Researcher: Which surface of the target, an endonuclease from Bifidobacterium, does this nanobody cover?

Target: MLDRNWRSRYGELDVVALSPERTVLFVEVKTRRGIRYGVPQEAVTARKQANLRRAGVQWLLAAEHRLSHNGIRFDVISIVVPAGGKPVVRHIREAF

Starting nanobody: EVQLVESGGGLVQAGGSLRLSCVASGIISGLDYMAWYRQPPGNERDWVATIYGRKTNYADSVKGRFTVSRDNAKNTLYLQMNSLEPEDTATYYCWDFMKNIWGQGTLVTVSS

The two are predicted to dock like this:
């Protein structure tokens, strides 16, 4: 993991990581609790997606972030915790 | 519909220079969040430079030798490559962060 909760003027990057394949991952983590199974978790809005992309560029522009990598990717980790149940985790690769 | 088209690649001797261009087609006013990547033959793609506004960042391997710039009037991103080395041989791609689109690439070959 390269960073977490990294703040920019455009918002916060929840997780920044480097994959084994050398892709820089910007991961949005969404958690909802107490919902019944089958209720869709809200998608990342188009405005939020654009702001997260701008934040990712700011991260890449920081002088200390000159690492070798083959590209970038935006992922979503969705965590749904039903009342009285086990968490359901989905990793949505290249979400946006 | 937006496409990115790289040009300016070719064969150059070590120590030489080339300027690559990346032209955005379609109706866009900005190349605000752009990057250059390169893929050496038989190897994986690697980051070269990022530009946003007046801010730039460069990979250590090219810093001081390569300069990214843009001409908004021409919808064009440039990569000026100086003091070229054989290790700079690669297909060079421009990438638009906001639209998540890649160009087709332009081949640069640096001979010893």
């Amino acid at each position: 993991m390269l960073d977490r909760n990294w703040r920019s003027r455009y918002g916060e990057l929840d997780v920044v990581a480097l994959s084994p394949e050398r892709t820089v991952l910007f991961v949005e983590v969404k958690t909802r609790r107490g919902i019944r199974y089958g209720v869709p978790q809200e998608a990342v809005t188009a405005r939020k997606q654009a702001n997260l992309r701008r934040a990712g560029v700011q991260w890449l522009l920081a002088a200390e972030h000159r690492l070798s990598h083959n590209g970038i990717r935006f992922d979503v980790i969705s965590i749904v915790v039903p009342a009285g149940g086990k968490p359901v985790v989905r990793h949505i690769r290249e979400a946006f | 519909e937006v496409q990115l088209v790289e040009s300016g690649g070719g064969l150059v001797q070590a120590g030489g220079s080339l300027r690559l261009s990346c032209v955005a087609s379609g109706i866009i006013s900005g190349l605000d969040y752009m990057a250059w990547y390169r893929q050496p033959p038989g190897n994986e793609r690697d980051w070269v430079a990022t530009i946003y506004g007046r801010k730039t960042n460069y990979a250590d391997s090219v810093k001081g030798r390569f300069t990214v710039s843009r001409d908004n009037a021409k919808n064009t991103l440039y990569l000026q490559m100086n003091s070229l080395e054989p290790e700079d041989t690669a297909t060079y791609y421009c990438w638009d962060f906001m639209k998540n689109i890649w160009g087709q690439g332009t081949l640069v070959t640096v001979s010893s």

Modeller: It covers a helix bearing Arg53, Arg54, Val57 and Leu61, and the following loop through to Ile72. All structures and outcomes here are computed, with a structure prediction model's assessment of the interface standing in for any assay. Numbering is sequential along each chain, not an antibody scheme. Swapped residues are always the binder's, and the residues they touch are the target's.

Researcher: In CDR3, Trp95 rests against Ile72. What does Trp95Met do?

Modeller: The modelled interface improves greatly, and this mutant becomes the incumbent, the design to beat. Met95 has no stable partner, so the contacts don't explain the gain.

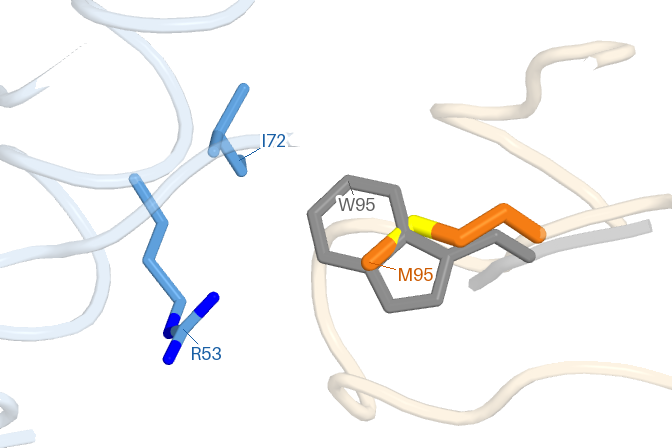
Trp95Met near target Arg53 and Ile72, with the old side chain gray, the new one orange and target residues blue. Dashes in these pictures mark polar contacts in a single prediction; the discussion ignores those that don't recur across predictions.

Researcher: Tyr33 in CDR1 hydrogen-bonds to Tyr10 and lies against Arg54 and Val57. What about Tyr33Glu?

Modeller: Predicted binding is essentially unchanged, so the incumbent stays. Glu33 keeps only Val57, while the binder's Tyr52 settles against Tyr10 and Val57. The ring at 33 seems dispensable.

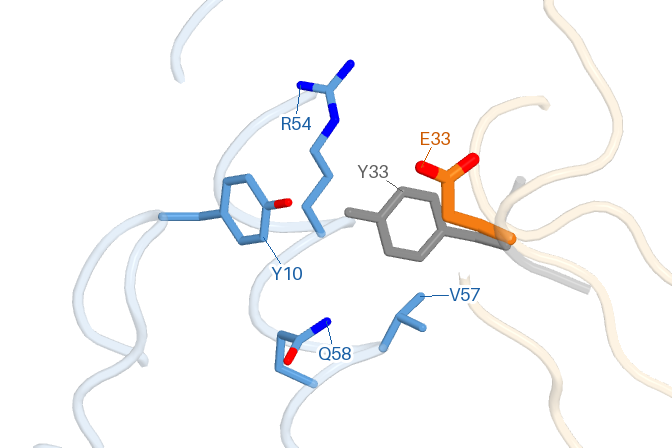
Tyr33Glu with target Tyr10, Arg54, Val57 and Gln58.

Researcher: Suppose Gly53Arg and Arg54Ser in CDR2 join Met95Trp. None of the old residues has a steady contact.

Modeller: That is expected to reduce affinity. Trp95 regains Ile72, and the CDR2 replacements find no partner. Undoing the earlier beneficial swap is a plausible cause, though it isn't isolated.

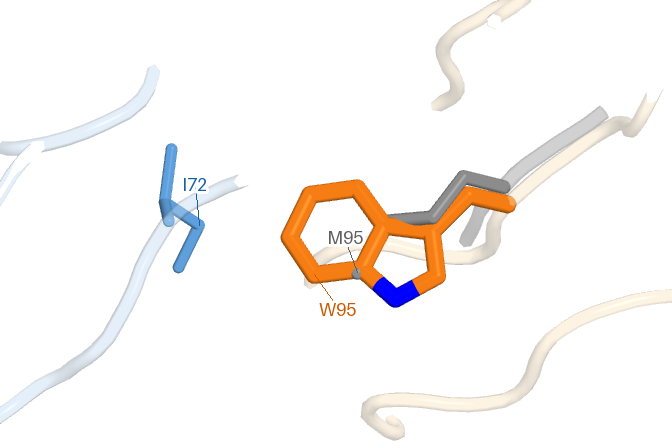
Met95Trp beside target Ile72.

Researcher: And Ile28Thr, Arg54Ser and Phe97Met? Only Phe97 engages, covering Val57, Leu60 and Ile72 while its backbone bonds to Arg53.

Modeller: The modelled interface holds about level. Met97 loses Leu60 but keeps the rest, so a flexible hydrophobic chain can apparently stand in for the ring.

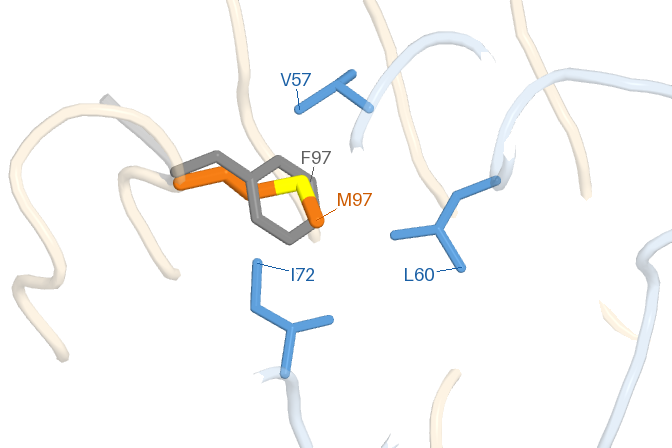
Phe97Met with target Val57, Leu60 and Ile72.

Researcher: What of Tyr33Arg, Tyr52Gly and Phe97Ile? Both tyrosines bond to Tyr10, Tyr52 also touches Leu61, and Phe97 covers that hydrophobic patch.

Modeller: Predicted binding is sharply reduced, and the nanobody can't be placed reliably, so there are no new contacts to read. Removing three aromatic rings together may strip away too much packing.

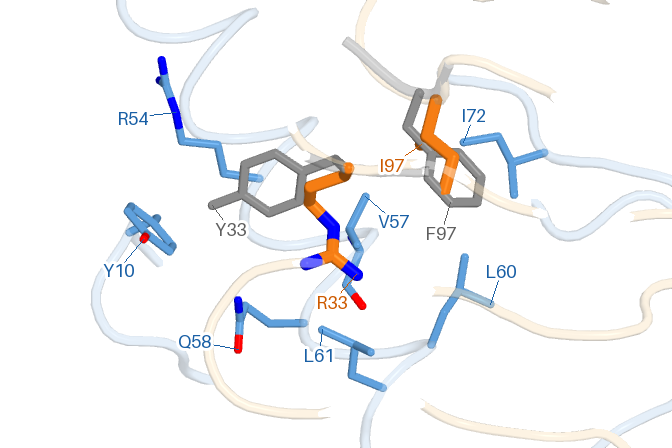
Tyr33Arg and Phe97Ile, laid onto the earlier pose, near target Tyr10, Arg54, Val57, Leu60 and Ile72.

Researcher: Take those same positions as Tyr33His, Tyr52Phe and Phe97Pro, plus Thr56Lys, where threonine grazes Leu61.

Modeller: Predicted binding stays about the same. Phe52 lies against Tyr10, Gln58 and Leu61, while His33 and Pro97 both touch Val57. Pro97 also keeps the backbone bond to Arg53. The hydrogen bonds to Tyr10 look optional.

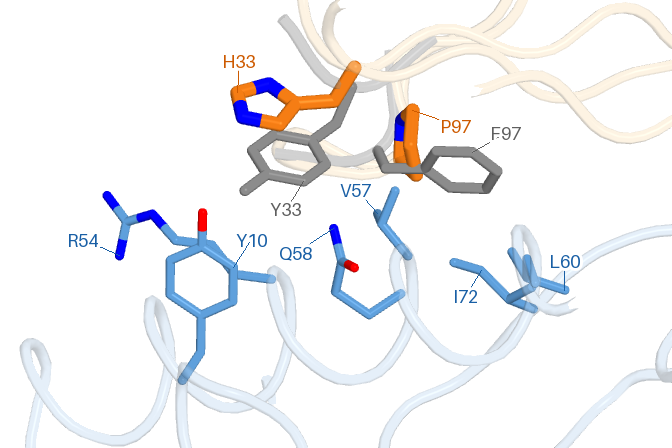
Phe97Pro and Tyr33His near target Tyr10, Val57, Leu60 and Ile72.

Researcher: Asn57 in CDR2 hydrogen-bonds to the backbone of Leu60, Ala62 and His65. How does Asn57Met fare with Tyr33Arg and Thr56Ile, which alter contacts with Tyr10 and the helix?

Modeller: The modelled interface deteriorates badly. Met57 touches Leu61 and Arg66 but cannot replace the amide's bonds, Ile56 has no partner, and Arg33 sits beside the target's positive Arg54. Lost bonds and repulsion could both contribute.

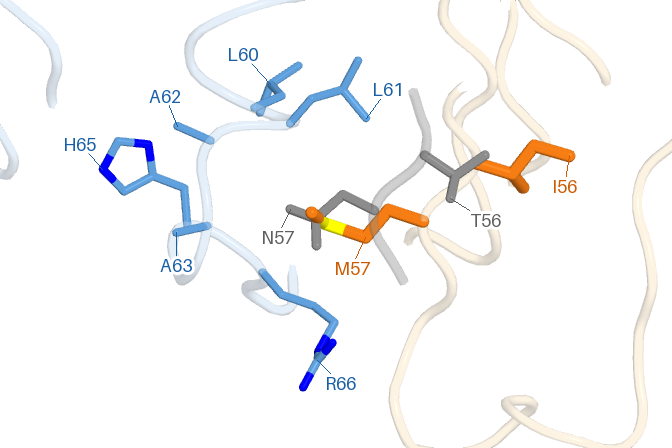
Asn57Met and Thr56Ile near target Leu60, Leu61, Ala62, His65 and Arg66.

Researcher: What about Thr50Lys, Tyr52Val and Asn57Glu? All three old residues touch Leu61.

Modeller: They are expected to reduce affinity greatly. Lys50 bonds to the backbone of Leu60 and Val52 meets Val57 and Leu61, but Glu57 only brushes the target. A carboxylate cannot donate hydrogen bonds to backbone carbonyls as asparagine can, which may be the main cost.

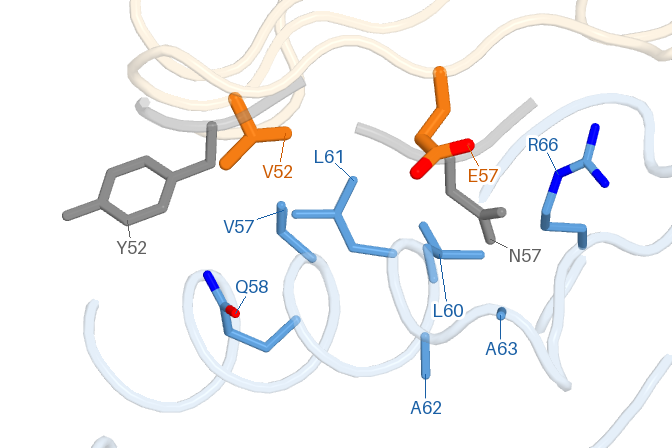
Asn57Glu and Tyr52Val near target Val57, Leu60, Leu61, Ala62 and Arg66.

Researcher: And Tyr33Phe, Thr50Trp, Tyr52Arg and Thr56Ser, at positions that meet Tyr10, Val57 and Leu61?

Modeller: Predicted binding is reduced. Phe33 spreads over Val57, Leu60 and Leu61, Arg52 touches Val57, and Trp50 hardly reaches Leu60. The binder's Asn57, though retained, loses its bonds to Leu60 and Ala62, suggesting that bulkier neighbours displace it.

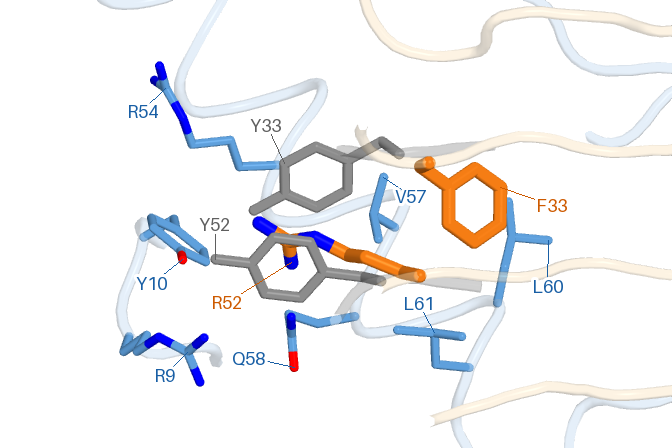
Tyr33Phe and Tyr52Arg near target Tyr10, Val57, Leu60 and Leu61.

Researcher: Consider Thr50Pro, Ile51Val, Lys55Arg and Asn100Ile. The CDR2 residues touch Leu61, Ile51 only faintly, and Asn100 meets Arg53.

Modeller: The modelled interface deteriorates. Pro50 adds Leu60, Ile100 moves to Ile72, and Arg55 bonds to Gln58 but approaches the positive Arg9. Repulsion there, or proline straining the binder's strand, might outweigh the new contacts.

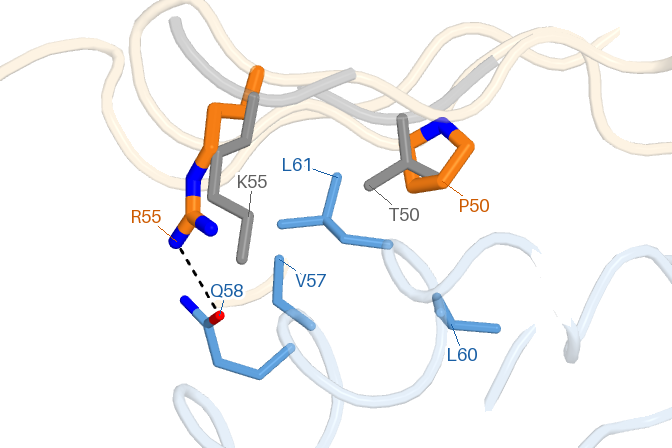
Thr50Pro and Lys55Arg with target Val57, Gln58, Leu60 and Leu61.

Researcher: What happens with Ile28Thr, Gly53Arg, Arg54Ser and Lys99Asp, where no old residue holds a contact?

Modeller: Predicted binding is about unchanged, and the replacements make no lasting contacts either. Since the two CDR2 swaps are tolerated here, Met95Trp looks the likelier cause of their earlier setback.

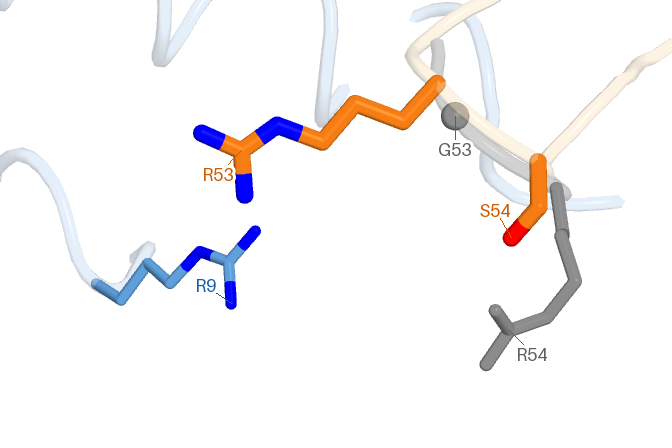
Gly53Arg and Arg54Ser with target Arg9.

Researcher: How about Thr50Asn, Tyr58Arg, Phe97Pro and Met98Asn? Thr50 touches Leu61, Tyr58 skims Arg66, Phe97 covers its patch, and Met98 lies along Ala50, Arg53 and Arg54.

Modeller: Predicted binding is greatly reduced. Asn50, Arg58 and Asn98 make only glancing contact, Pro97 packs against Ile72 alone, and the binder's Asn57 again loses its bonds to Leu60 and Ala62. Proline is tolerated in another mutant, so I suspect the polar replacements at 50 and 98.

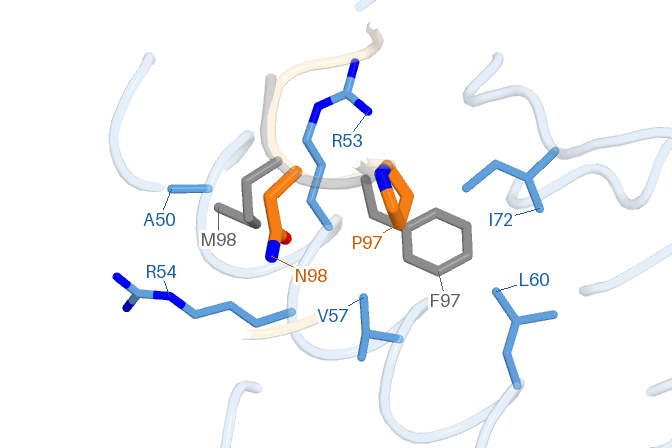
Phe97Pro and Met98Asn near target Ala50, Arg53, Arg54, Val57, Leu60 and Ile72.

Researcher: And Tyr33Asp, Met95Trp and Asn100Lys? Tyr33 meets Tyr10, Arg54 and Val57, Met95 has no steady partner, and Asn100 touches Arg53.

Modeller: This mutant is expected to enhance affinity and becomes the incumbent. Asp33 grazes Arg54 and Val57, Trp95 grazes Ile72, and Lys100 lies against Arg53 despite their like charges. An acid may suit the arginine-rich helix, but the contacts don't explain the gain. Tryptophan's effect at 95 seems to depend on context.

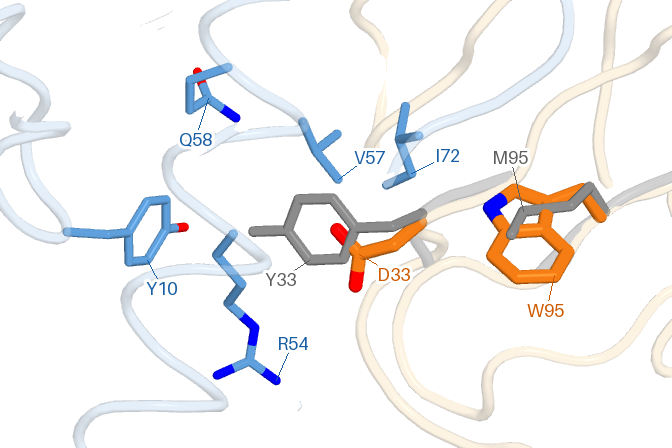
Tyr33Asp and Met95Trp near target Tyr10, Arg54, Val57 and Ile72.

Researcher: On that background, what do Ser29Ala, Leu31Ile, Tyr52Asp and Gly53Lys do? Only Tyr52 has partners, Tyr10 and Leu61.

Modeller: The modelled interface improves, and all four swaps carry forward in the new incumbent. Asp52 gives up Tyr10, keeps Leu61 and hydrogen-bonds to Gln58. As the only replacement with steady contacts, it is the likeliest contributor, although the others could shape the loops.

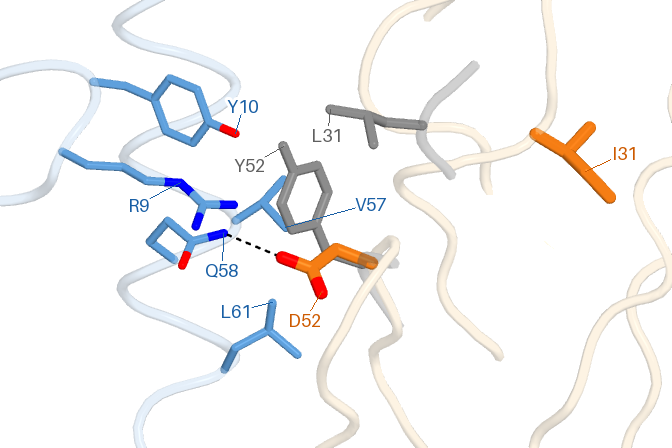
Tyr52Asp and Leu31Ile near target Arg9, Tyr10, Gln58 and Leu61.

Researcher: Then Asp52Ser, Arg54Lys, Lys55Thr and Phe97Gly? Asp52 bonds to Gln58, the binder's Arg54 sits near Arg9, Lys55 touches Leu61, and Phe97 covers Val57, Leu60 and Ile72.

Modeller: Predicted binding is reduced. Ser52 and Thr55 keep Leu61, but the Gln58 bond goes, and glycine leaves the hydrophobic patch bare. Those losses probably outweigh any relief from Lys54 staying clear of Arg9.

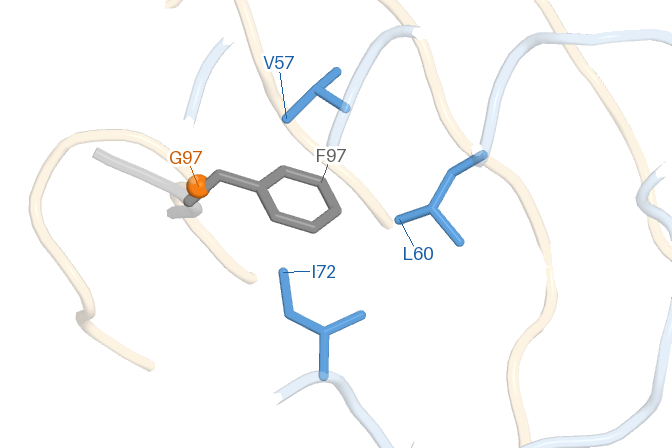
Phe97Gly with target Val57, Leu60 and Ile72.

Researcher: What about Asp33Tyr, Arg54Ser and Phe97Leu? Asp33 now touches Val57, and the other two sit as just described.

Modeller: They are expected to reduce affinity. Tyr33 recovers Tyr10 and the target's Arg54, while Leu97 gains a backbone bond to Arg53 but loses Leu60. Added contacts are no guarantee, and either the lost acid or the lost phenylalanine could be responsible.

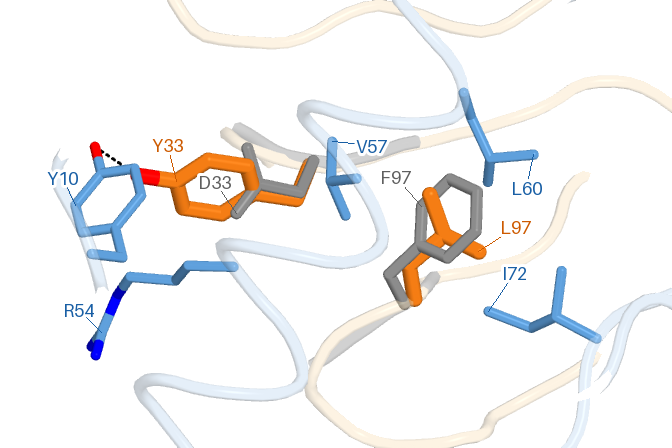
Phe97Leu and Asp33Tyr near target Tyr10, Arg54, Val57, Leu60 and Ile72.

Researcher: And Asp33Asn alone, at that Val57 contact?

Modeller: Predicted binding hardly moves, so Asp33 stays. Asn33 touches Val57 too, suggesting that the negative charge matters little and a small polar side chain suffices.

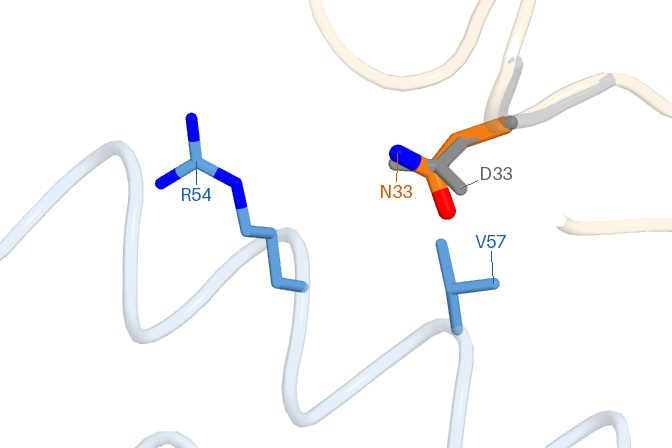
Asp33Asn with target Arg54 and Val57.

Researcher: How do Arg54Trp, Phe97Ile and Lys100Ile fare? The old residues meet Arg9, the hydrophobic patch and Arg53, respectively.

Modeller: The modelled interface deteriorates severely, with no trustworthy placement of the nanobody. Both mutants carrying Ile97 end this way, so its branching beside the backbone may fit poorly, but that swap is never isolated.

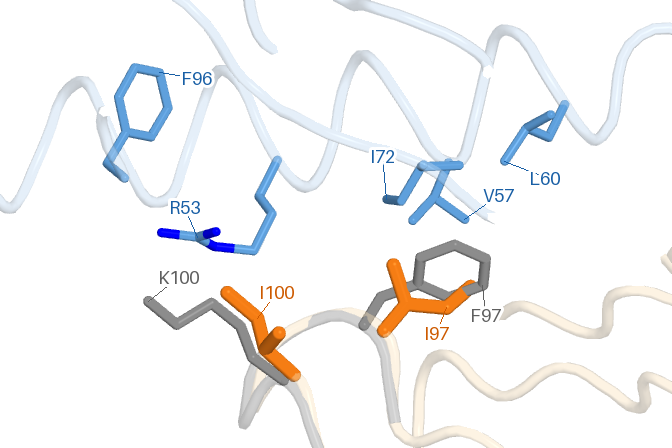
Phe97Ile and Lys100Ile, laid onto the earlier pose, near target Arg53, Val57, Leu60 and Ile72.

Researcher: Which design is best overall?

Modeller: The incumbent carrying Ser29Ala, Leu31Ile, Tyr33Asp, Tyr52Asp, Gly53Lys and Asn100Lys, with Trp95 restored. Its interface is confidently modelled, and predicted binding is greatly improved over the start.

Final nanobody: EVQLVESGGGLVQAGGSLRLSCVASGIIAGIDDMAWYRQPPGNERDWVATIDKRKTNYADSVKGRFTVSRDNAKNTLYLQMNSLEPEDTATYYCWDFMKKIWGQGTLVTVSS

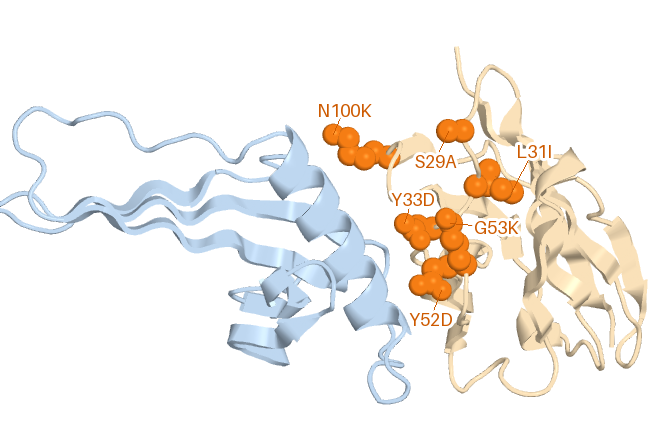
The final complex, target pale blue and binder pale orange, with side chains that differ from the start as orange spheres.

Researcher: So what does this target want from a binder?

Modeller: The predictions favor hydrophobic cover for the helix and hydrogen bonds to the backbone just beyond it. On the binder, that means Phe97 over Val57, Leu60 and Ile72, Met98 along the helix, compact Thr50 against Leu61, and the Asn57 amide bonding to that backbone. They also favor a small polar residue at 33 and aspartate at 52, facing Gln58. The binder's framework residues Tyr37, Arg45, Asp46 and Trp47 hold the target's loop around His69, and its Asp60 pairs with Arg66, though none is varied.

The predictions disfavor replacing the binder's Asn57 or Thr50, arginine at 33 beside the positive helix, and glycine or isoleucine at 97. Each of those warnings rests on mutants with several swaps, so the individual blame remains an inference.